The target was a transposase IS200-like domain-containing protein from Pseudomonadota.

Target sequence: MARYRRNLIAGGTFFFTVKLADPKSRLLVEHINLLRAAYMSVQKQYPFETVAVCVLPNHIHAIWTLPPDDADYSLRWRLIKTKFSARFPRAENLSASKQRRHERGIWQRRFYEHTVRNEADLQRCADYIHYNPVKHRCAASVRDWSFSSFHRYVRHGLLPPDWGGTPETADMDFGE

Starting nanobody, numbered sequentially along the chain: EVQLVESGGGLVQAGGSLRLSCVASGISMAFRANAWYRQPPGNERDWVATILYRRTNYADSVKGRFTVSRDNAKNTLYLQMNSLEPEDTATYYCWDFNMDIWGQGTLVTVSS

All structures and outcomes here are computational, so each verdict rests on a prediction and not on an assay.

## Step 1: positions 53, 57 and 97

Applied to the starting design, tyrosine 53 to arginine, asparagine 57 to leucine and phenylalanine 97 to proline strongly disfavored predicted binding. The variant could not be placed reliably. In CDR2, Tyr53 had rested against the target's Leu122, Gln123 and Tyr153, hydrogen bonding to the last, while Asn57 only grazed Leu158. In CDR3, Phe97 had lain against the target's Arg152, Tyr153, His156 and Leu158, with a backbone hydrogen bond to Arg152. Losing both rings probably removed much of the interface's core.

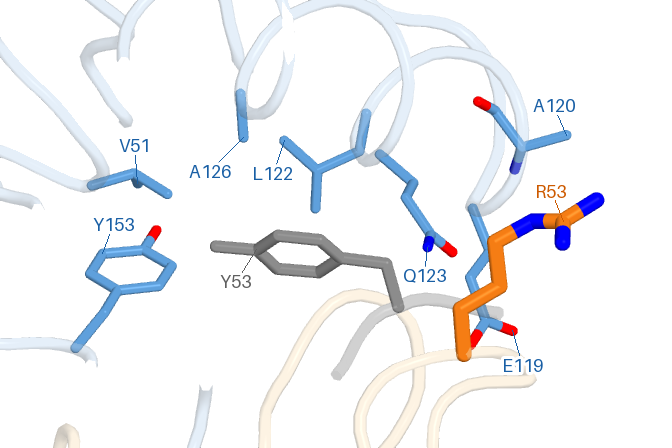
Tyrosine 53 to arginine near the target's Leu122, Gln123 and Tyr153, with the old side chain gray, the new one orange and target residues blue. Dashes in these pictures mark polar contacts in a single prediction; the text goes by what most predictions agree on, which may be fewer bonds.

## Step 2: positions 31 and 55

Given phenylalanine 31 to alanine and arginine 55 to tyrosine, the variant was expected to fall far short of the best design so far. Phe31 in CDR1 had covered the target's Val116 to Glu119 and Leu122; alanine kept only the backbone hydrogen bond to Glu119. In CDR2, tyrosine gave up Arg55's salt bridge to the target's Asp127 and merely brushed Gln123. The binder's Tyr53 also left Tyr153. New contacts with the target's His156 and Gly157 apparently could not compensate.

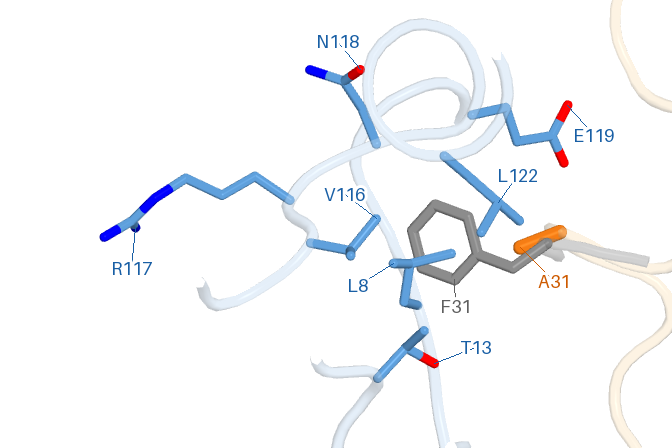
Phenylalanine 31 to alanine beside the target's Val116, Arg117, Asn118, Glu119 and Leu122.

## Step 3: positions 53, 54 and 97

Once tyrosine 53 to threonine, arginine 54 to serine and phenylalanine 97 to isoleucine were introduced, the nanobody became a weaker predicted binder. Thr53 and Ser54 both hydrogen bonded to the target's Gln123, but position 53 no longer reached Tyr153, and position 54 left Glu119 and Ala120. Ile97 touched only the target's His156. The smaller side chains seemed unable to fill the space around the target's Tyr153.

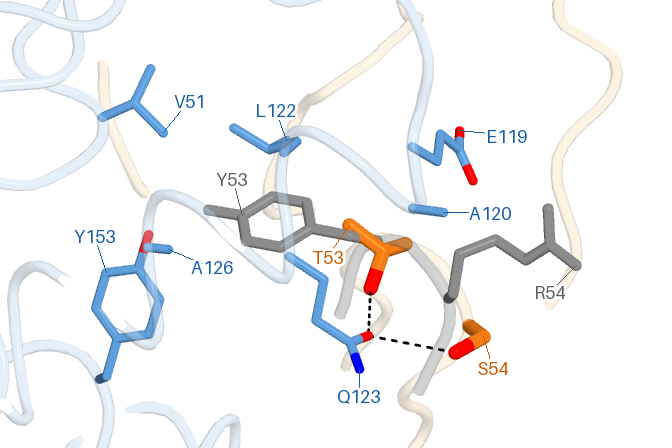
Tyrosine 53 to threonine and arginine 54 to serine near the target's Glu119, Ala120, Gln123 and Tyr153.

## Step 4: positions 32, 53 and 97

Together, arginine 32 to tyrosine, tyrosine 53 to leucine and phenylalanine 97 to valine weighed heavily against predicted binding. No dependable pose emerged. Arg32 in CDR1 had formed a salt bridge with Glu49 on a target strand, which tyrosine cannot do. Leucine and valine kept positions 53 and 97 hydrophobic, but presumably lacked the reach and flat faces of the rings.

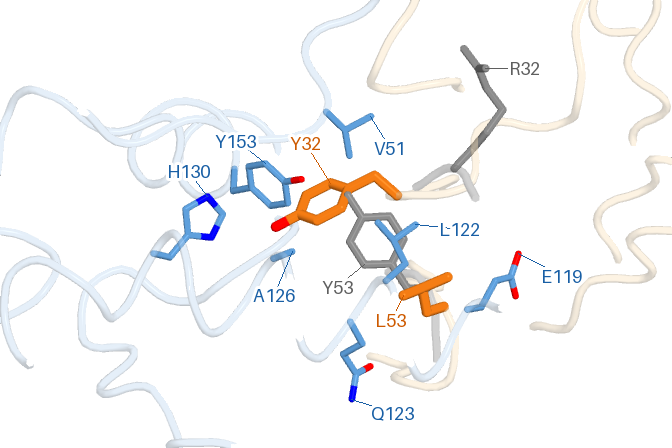
Tyrosine 53 to leucine and arginine 32 to tyrosine, laid onto the earlier design's pose, near the target's Val51, Leu122 and Tyr153.

## Step 5: positions 53 and 55

With tyrosine 53 to glutamate and arginine 55 to aspartate, the variant was expected to bind far less well than the best design so far. Its placement was too uncertain to show contacts. In the old pose, Asp55 would have faced its former partner, the target's Asp127, with a like charge, and Glu53 would have brought a charge against Leu122. Either could have been costly.

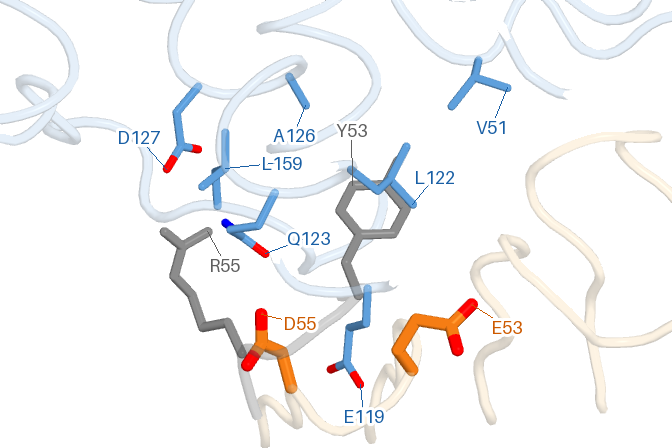
Tyrosine 53 to glutamate and arginine 55 to aspartate near the target's Leu122, Gln123 and Asp127.

## Step 6: positions 31, 52 and 98

After phenylalanine 31 to alanine, leucine 52 to phenylalanine and asparagine 98 to tyrosine, the nanobody was modelled as a weaker binder. The pose shifted, and Ala31 again kept only its backbone bond. Leu52 in CDR2 had sat against the target's Tyr153, Leu158 and Leu159; phenylalanine kept Leu158 but turned toward Leu122 and Gln123. The binder's Tyr53 lost Leu122 and Tyr153, perhaps crowded out by the new ring. Tyr98 in CDR3 turned a glancing contact with the target's Val51 into a fuller one.

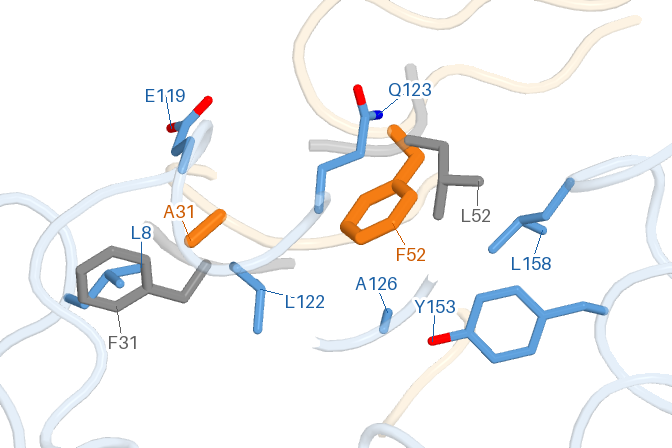
Phenylalanine 31 to alanine and leucine 52 to phenylalanine near the target's Glu119, Leu122, Gln123 and Leu158.

## Step 7: positions 31 and 99

Applied to the best design so far, phenylalanine 31 to methionine and methionine 99 to arginine favored predicted binding. Met99 in CDR3 had hardly reached the target's Glu49, whereas arginine lay along it and formed a salt bridge, joining the binder's Arg32. Met31 covered less than phenylalanine had, but held the target's Asn118 and Glu119 and the backbone bond. The added charge pair was the likelier source of the gain, though it was not tested alone. Both edits were carried forward.

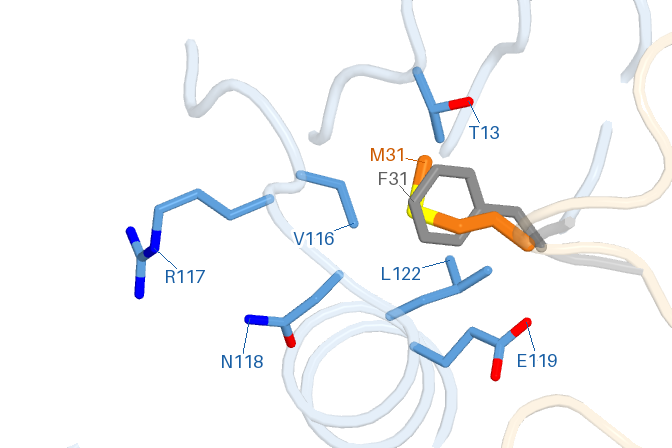
Phenylalanine 31 to methionine beside the target's Val116, Asn118, Glu119 and Leu122.

## Step 8: positions 50, 52 and 54

Given threonine 50 to isoleucine, leucine 52 to isoleucine and arginine 54 to threonine, all in CDR2, the variant was expected to surpass the best design so far in binding. Ile50 added the target's Gly157 to the existing Leu158 contact. Ile52 kept Tyr153 and Leu158 but not Leu159, and Thr54 sat against Glu119 and Ala120 where arginine had met Ala120 and Gln123. A more hydrophobic cover over the target's Gly157 and Leu158 loop may have helped. All three edits were kept.

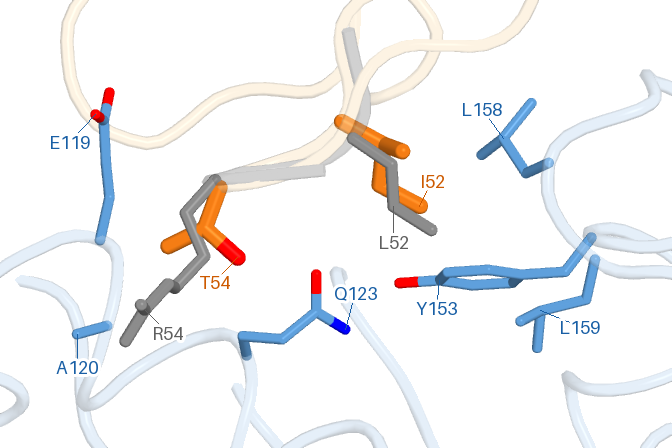
Leucine 52 to isoleucine and arginine 54 to threonine near the target's Glu119, Ala120, Tyr153 and Leu158.

## Step 9: positions 50 and 97

Once isoleucine 50 to threonine and phenylalanine 97 to tyrosine were introduced, predicted binding weakened. The restored Thr50 lost the target's Gly157. Tyr97 gained a hydrogen bond to the backbone of the target's Val51 but left His156. The new bond may not have repaid the cost of burying a hydroxyl, or the reversal at position 50 may have been responsible.

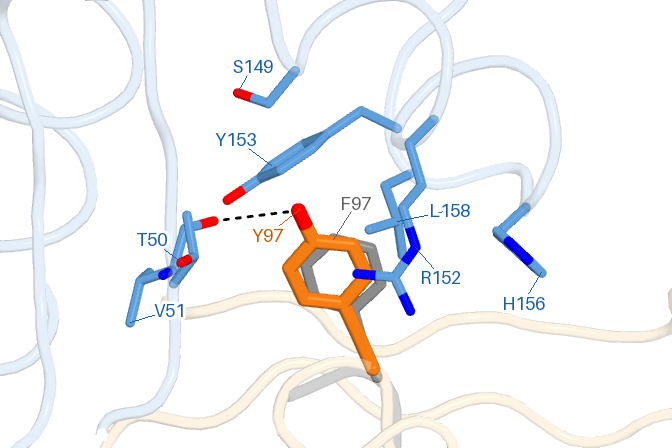
Phenylalanine 97 to tyrosine among the target's Val51, Arg152, Tyr153, His156 and Leu158.

## Step 10: positions 27 and 98

Made together, isoleucine 27 to proline and asparagine 98 to glutamine disfavored binding in the prediction. Position 27 in CDR1 stayed peripheral, brushing the target's Pro68 instead of Glu49. Asn98 had rested against the target's Glu49, and the longer glutamine moved to Val51. These small contact changes did not clearly explain the loss, although proline could have altered the loop's shape.

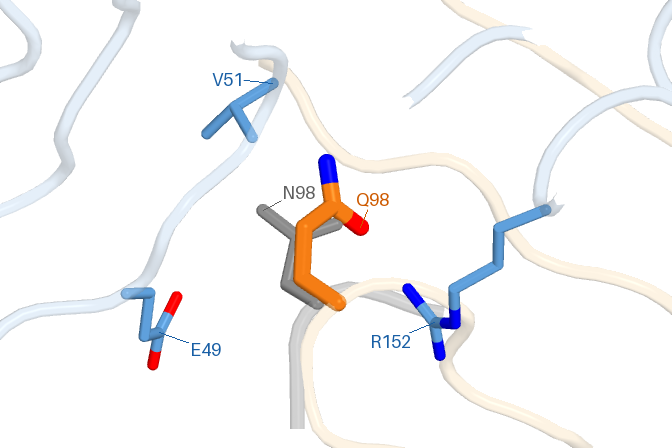
Asparagine 98 to glutamine near the target's Glu49, Val51 and Arg152.

## Step 11: positions 55 and 99

With arginine 55 to lysine and arginine 99 to histidine, the variant was expected to trail the best design so far by a wide margin. Lys55 kept the charge yet lost the salt bridge to the target's Asp127 and only skimmed Gln123. His99 still hydrogen bonded to the target's Glu49, but without a salt bridge. Arginine's length and broad charged tip appeared to suit these acidic partners better.

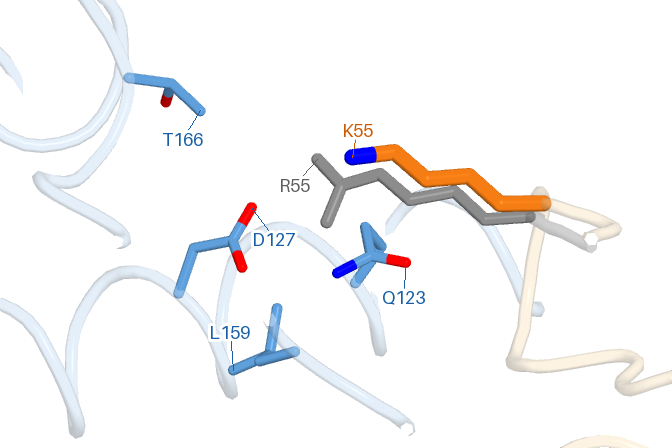
Arginine 55 to lysine near the target's Gln123 and Asp127.

## Step 12: positions 52, 55 and 97

After isoleucine 52 to threonine, arginine 55 to lysine and phenylalanine 97 to isoleucine, the nanobody became a much weaker predicted binder. No trustworthy complex was obtained. Ile52 and Phe97 had both leaned on the target's Tyr153 and Leu158, so the edits probably thinned that hydrophobic patch from both sides while endangering the salt bridge to Asp127.

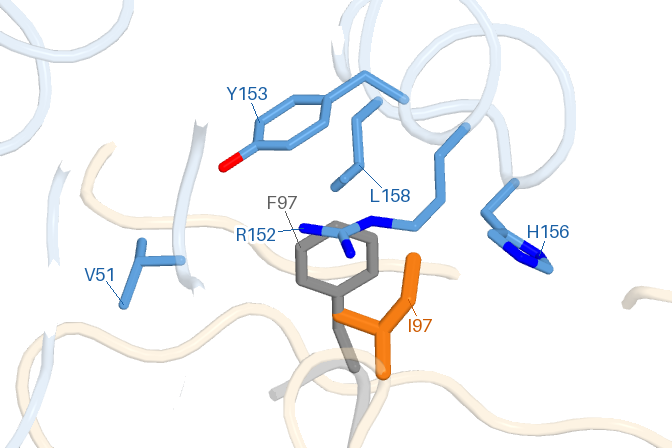
Phenylalanine 97 to isoleucine near the target's Arg152, Tyr153, His156 and Leu158.

## Step 13: positions 50, 97 and 98

Applied to the best design so far, isoleucine 50 to threonine, phenylalanine 97 to tyrosine and asparagine 98 to glutamine worked against predicted binding. This time Thr50 stayed on the target's Gly157 and Leu158, adding a hydrogen bond to the Gly157 backbone, and Gln98 stayed on Glu49. Tyr97 again left the target's His156, a loss shared with step 9. With several contacts gained elsewhere, the structure explained the outcome only partly.

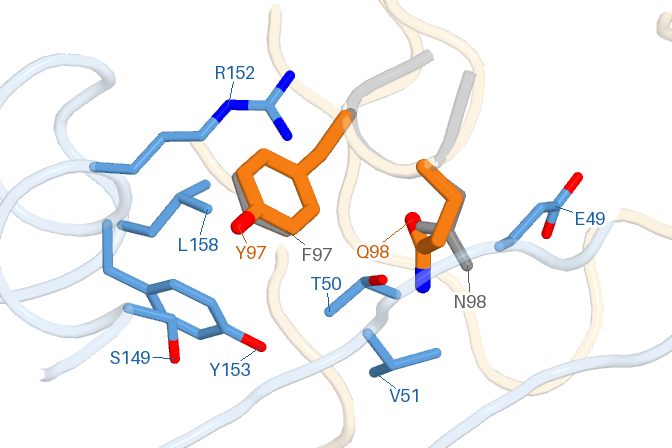
Phenylalanine 97 to tyrosine and asparagine 98 to glutamine near the target's Glu49, Val51, Arg152 and Tyr153.

## Step 14: positions 53 and 54

Given tyrosine 53 to histidine and threonine 54 to isoleucine, the variant was expected to bind less well than the best design so far. His53 retained the target's Leu122 and Gln123 but lost all contact with Tyr153, including the hydrogen bond. Ile54 kept the target's Glu119 and Ala120 and added Gln123. The shorter ring at position 53 was therefore the more plausible cause.

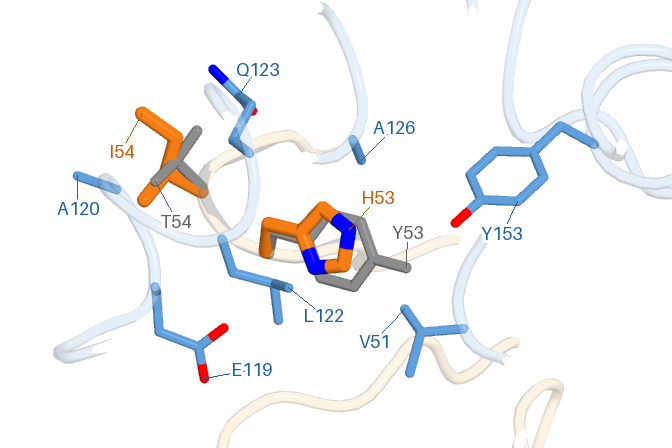
Tyrosine 53 to histidine and threonine 54 to isoleucine near the target's Glu119, Ala120, Gln123 and Tyr153.

## Step 15: positions 32 and 100

Once arginine 32 to tryptophan and aspartate 100 to serine were introduced, the nanobody was predicted to bind far more weakly. Trp32 traded the salt bridge with the target's Glu49 for contact with Val51, Leu122 and Tyr153. The neighboring binder residue Met31 lost Asn118 and Glu119, backbone bond included, which suggested that the bulky ring had displaced CDR1. In CDR3, Ser100 hydrogen bonded to the target's Arg152, which aspartate had only grazed, but this did not rescue the variant.

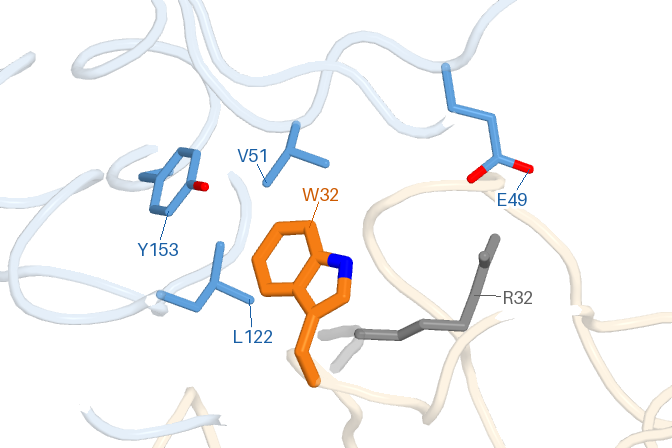
Arginine 32 to tryptophan near the target's Glu49, Val51, Leu122 and Tyr153.

## Step 16: positions 55 and 98

In combination, arginine 55 to alanine and asparagine 98 to aspartate were unfavorable for modelled binding. Ala55 made no lasting contact, giving up the target's Gln123 and Asp127. Asp98 placed a negative charge close to the target's Glu49, where neutral asparagine had rested. Both lost attraction and new repulsion may have contributed.

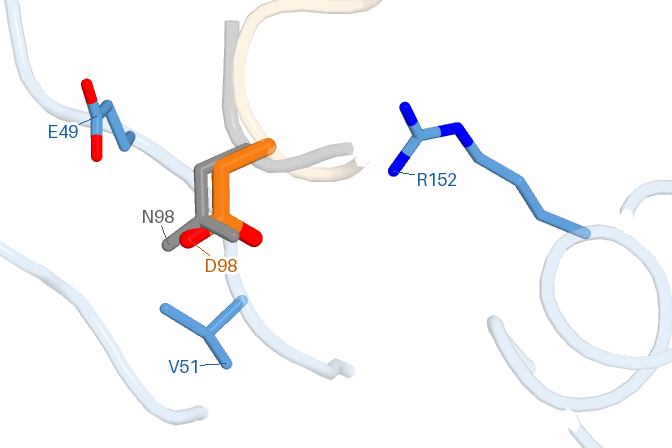
Asparagine 98 to aspartate near the target's Glu49, Val51 and Arg152.

## Step 17: positions 32 and 97

With arginine 32 to phenylalanine and phenylalanine 97 to isoleucine, the variant was expected to fall well below the best design so far in binding. The prediction did not settle on a pose. The edits removed Arg32's charge pairing with the target's Glu49 and the ring lying against Arg152, Tyr153, His156 and Leu158, so the drop might have come from either site.

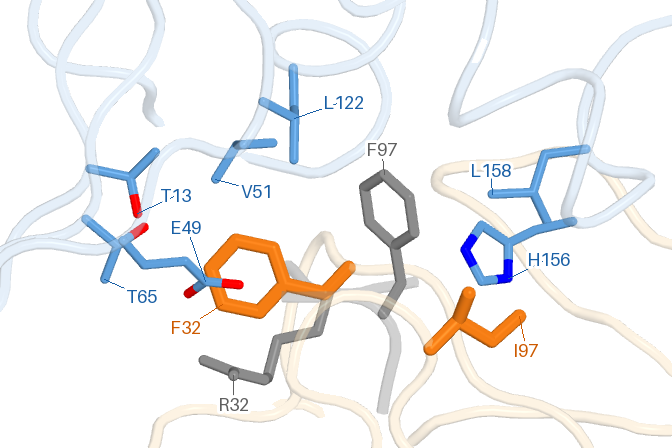
Phenylalanine 97 to isoleucine and arginine 32 to phenylalanine near the target's Glu49, Val51, His156 and Leu158.

## Step 18: positions 52 and 54

After isoleucine 52 to alanine and threonine 54 to glutamate, the nanobody was predicted to bind about as tightly as before. Ala52 kept the target's Leu158 but lost Tyr153, and the binder's Phe97 slipped off His156. Glu54 stayed against the target's Glu119 and Ala120 and added a backbone hydrogen bond to Gln123. Either both positions were tolerant or the effects cancelled. The edits were not carried forward.

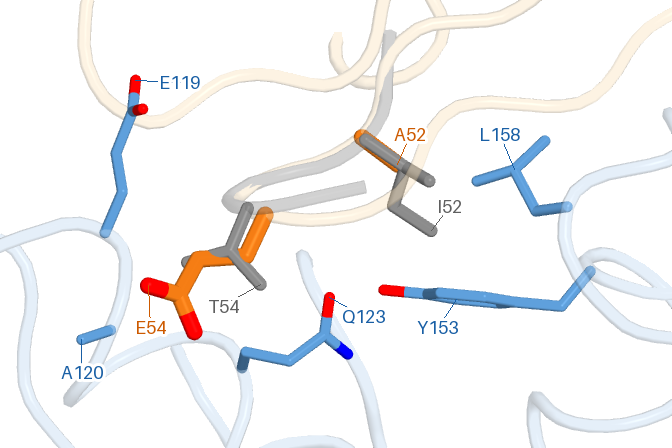
Threonine 54 to glutamate and isoleucine 52 to alanine near the target's Glu119, Ala120, Gln123 and Leu158.

## The design and its target

The best design overall came from step 8. It differed from the start by Met31, Ile50, Ile52, Thr54 and Arg99, was predicted to bind better, and had a confidently modelled interface.

Final sequence: EVQLVESGGGLVQAGGSLRLSCVASGISMAMRANAWYRQPPGNERDWVAIIIYTRTNYADSVKGRFTVSRDNAKNTLYLQMNSLEPEDTATYYCWDFNRDIWGQGTLVTVSS

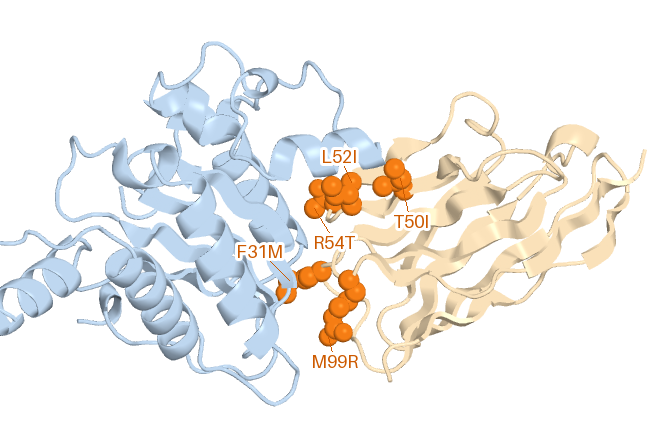
The whole final complex, with the target pale blue, the binder pale orange and side chains that differ from the start as orange spheres.

Because edits always came in groups, preferences at single positions remained inferences. The predictions favored an aromatic core around the target's Tyr153: the binder's Tyr53 reaching it from the Leu122 and Gln123 helix, and Phe97 lying against Arg152, His156 and Leu158. Every variant that replaced either ring fared worse, even with histidine at 53 or tyrosine at 97.

Around that core, they favored arginines facing the target's acids, with Arg32 and Arg99 on Glu49 and Arg55 on Asp127. The framework's Arg70 also paired with the target's Glu119, but was never varied. The favored binder had isoleucine at 50 over the target's Gly157 and Leu158, methionine at 31 against Asn118 and Glu119, and a small neutral asparagine at 98. Positions 52 and 54 looked more forgiving, with isoleucine and threonine matched by alanine and glutamate.

The predictions argued against aromatic residues at binder position 32, lysine as a stand-in at 55, alanine at 31, a bulky ring at 52, and acidic side chains at 53, 55 or 98. New hydrogen bonds did not make up for losing a core ring or a salt bridge.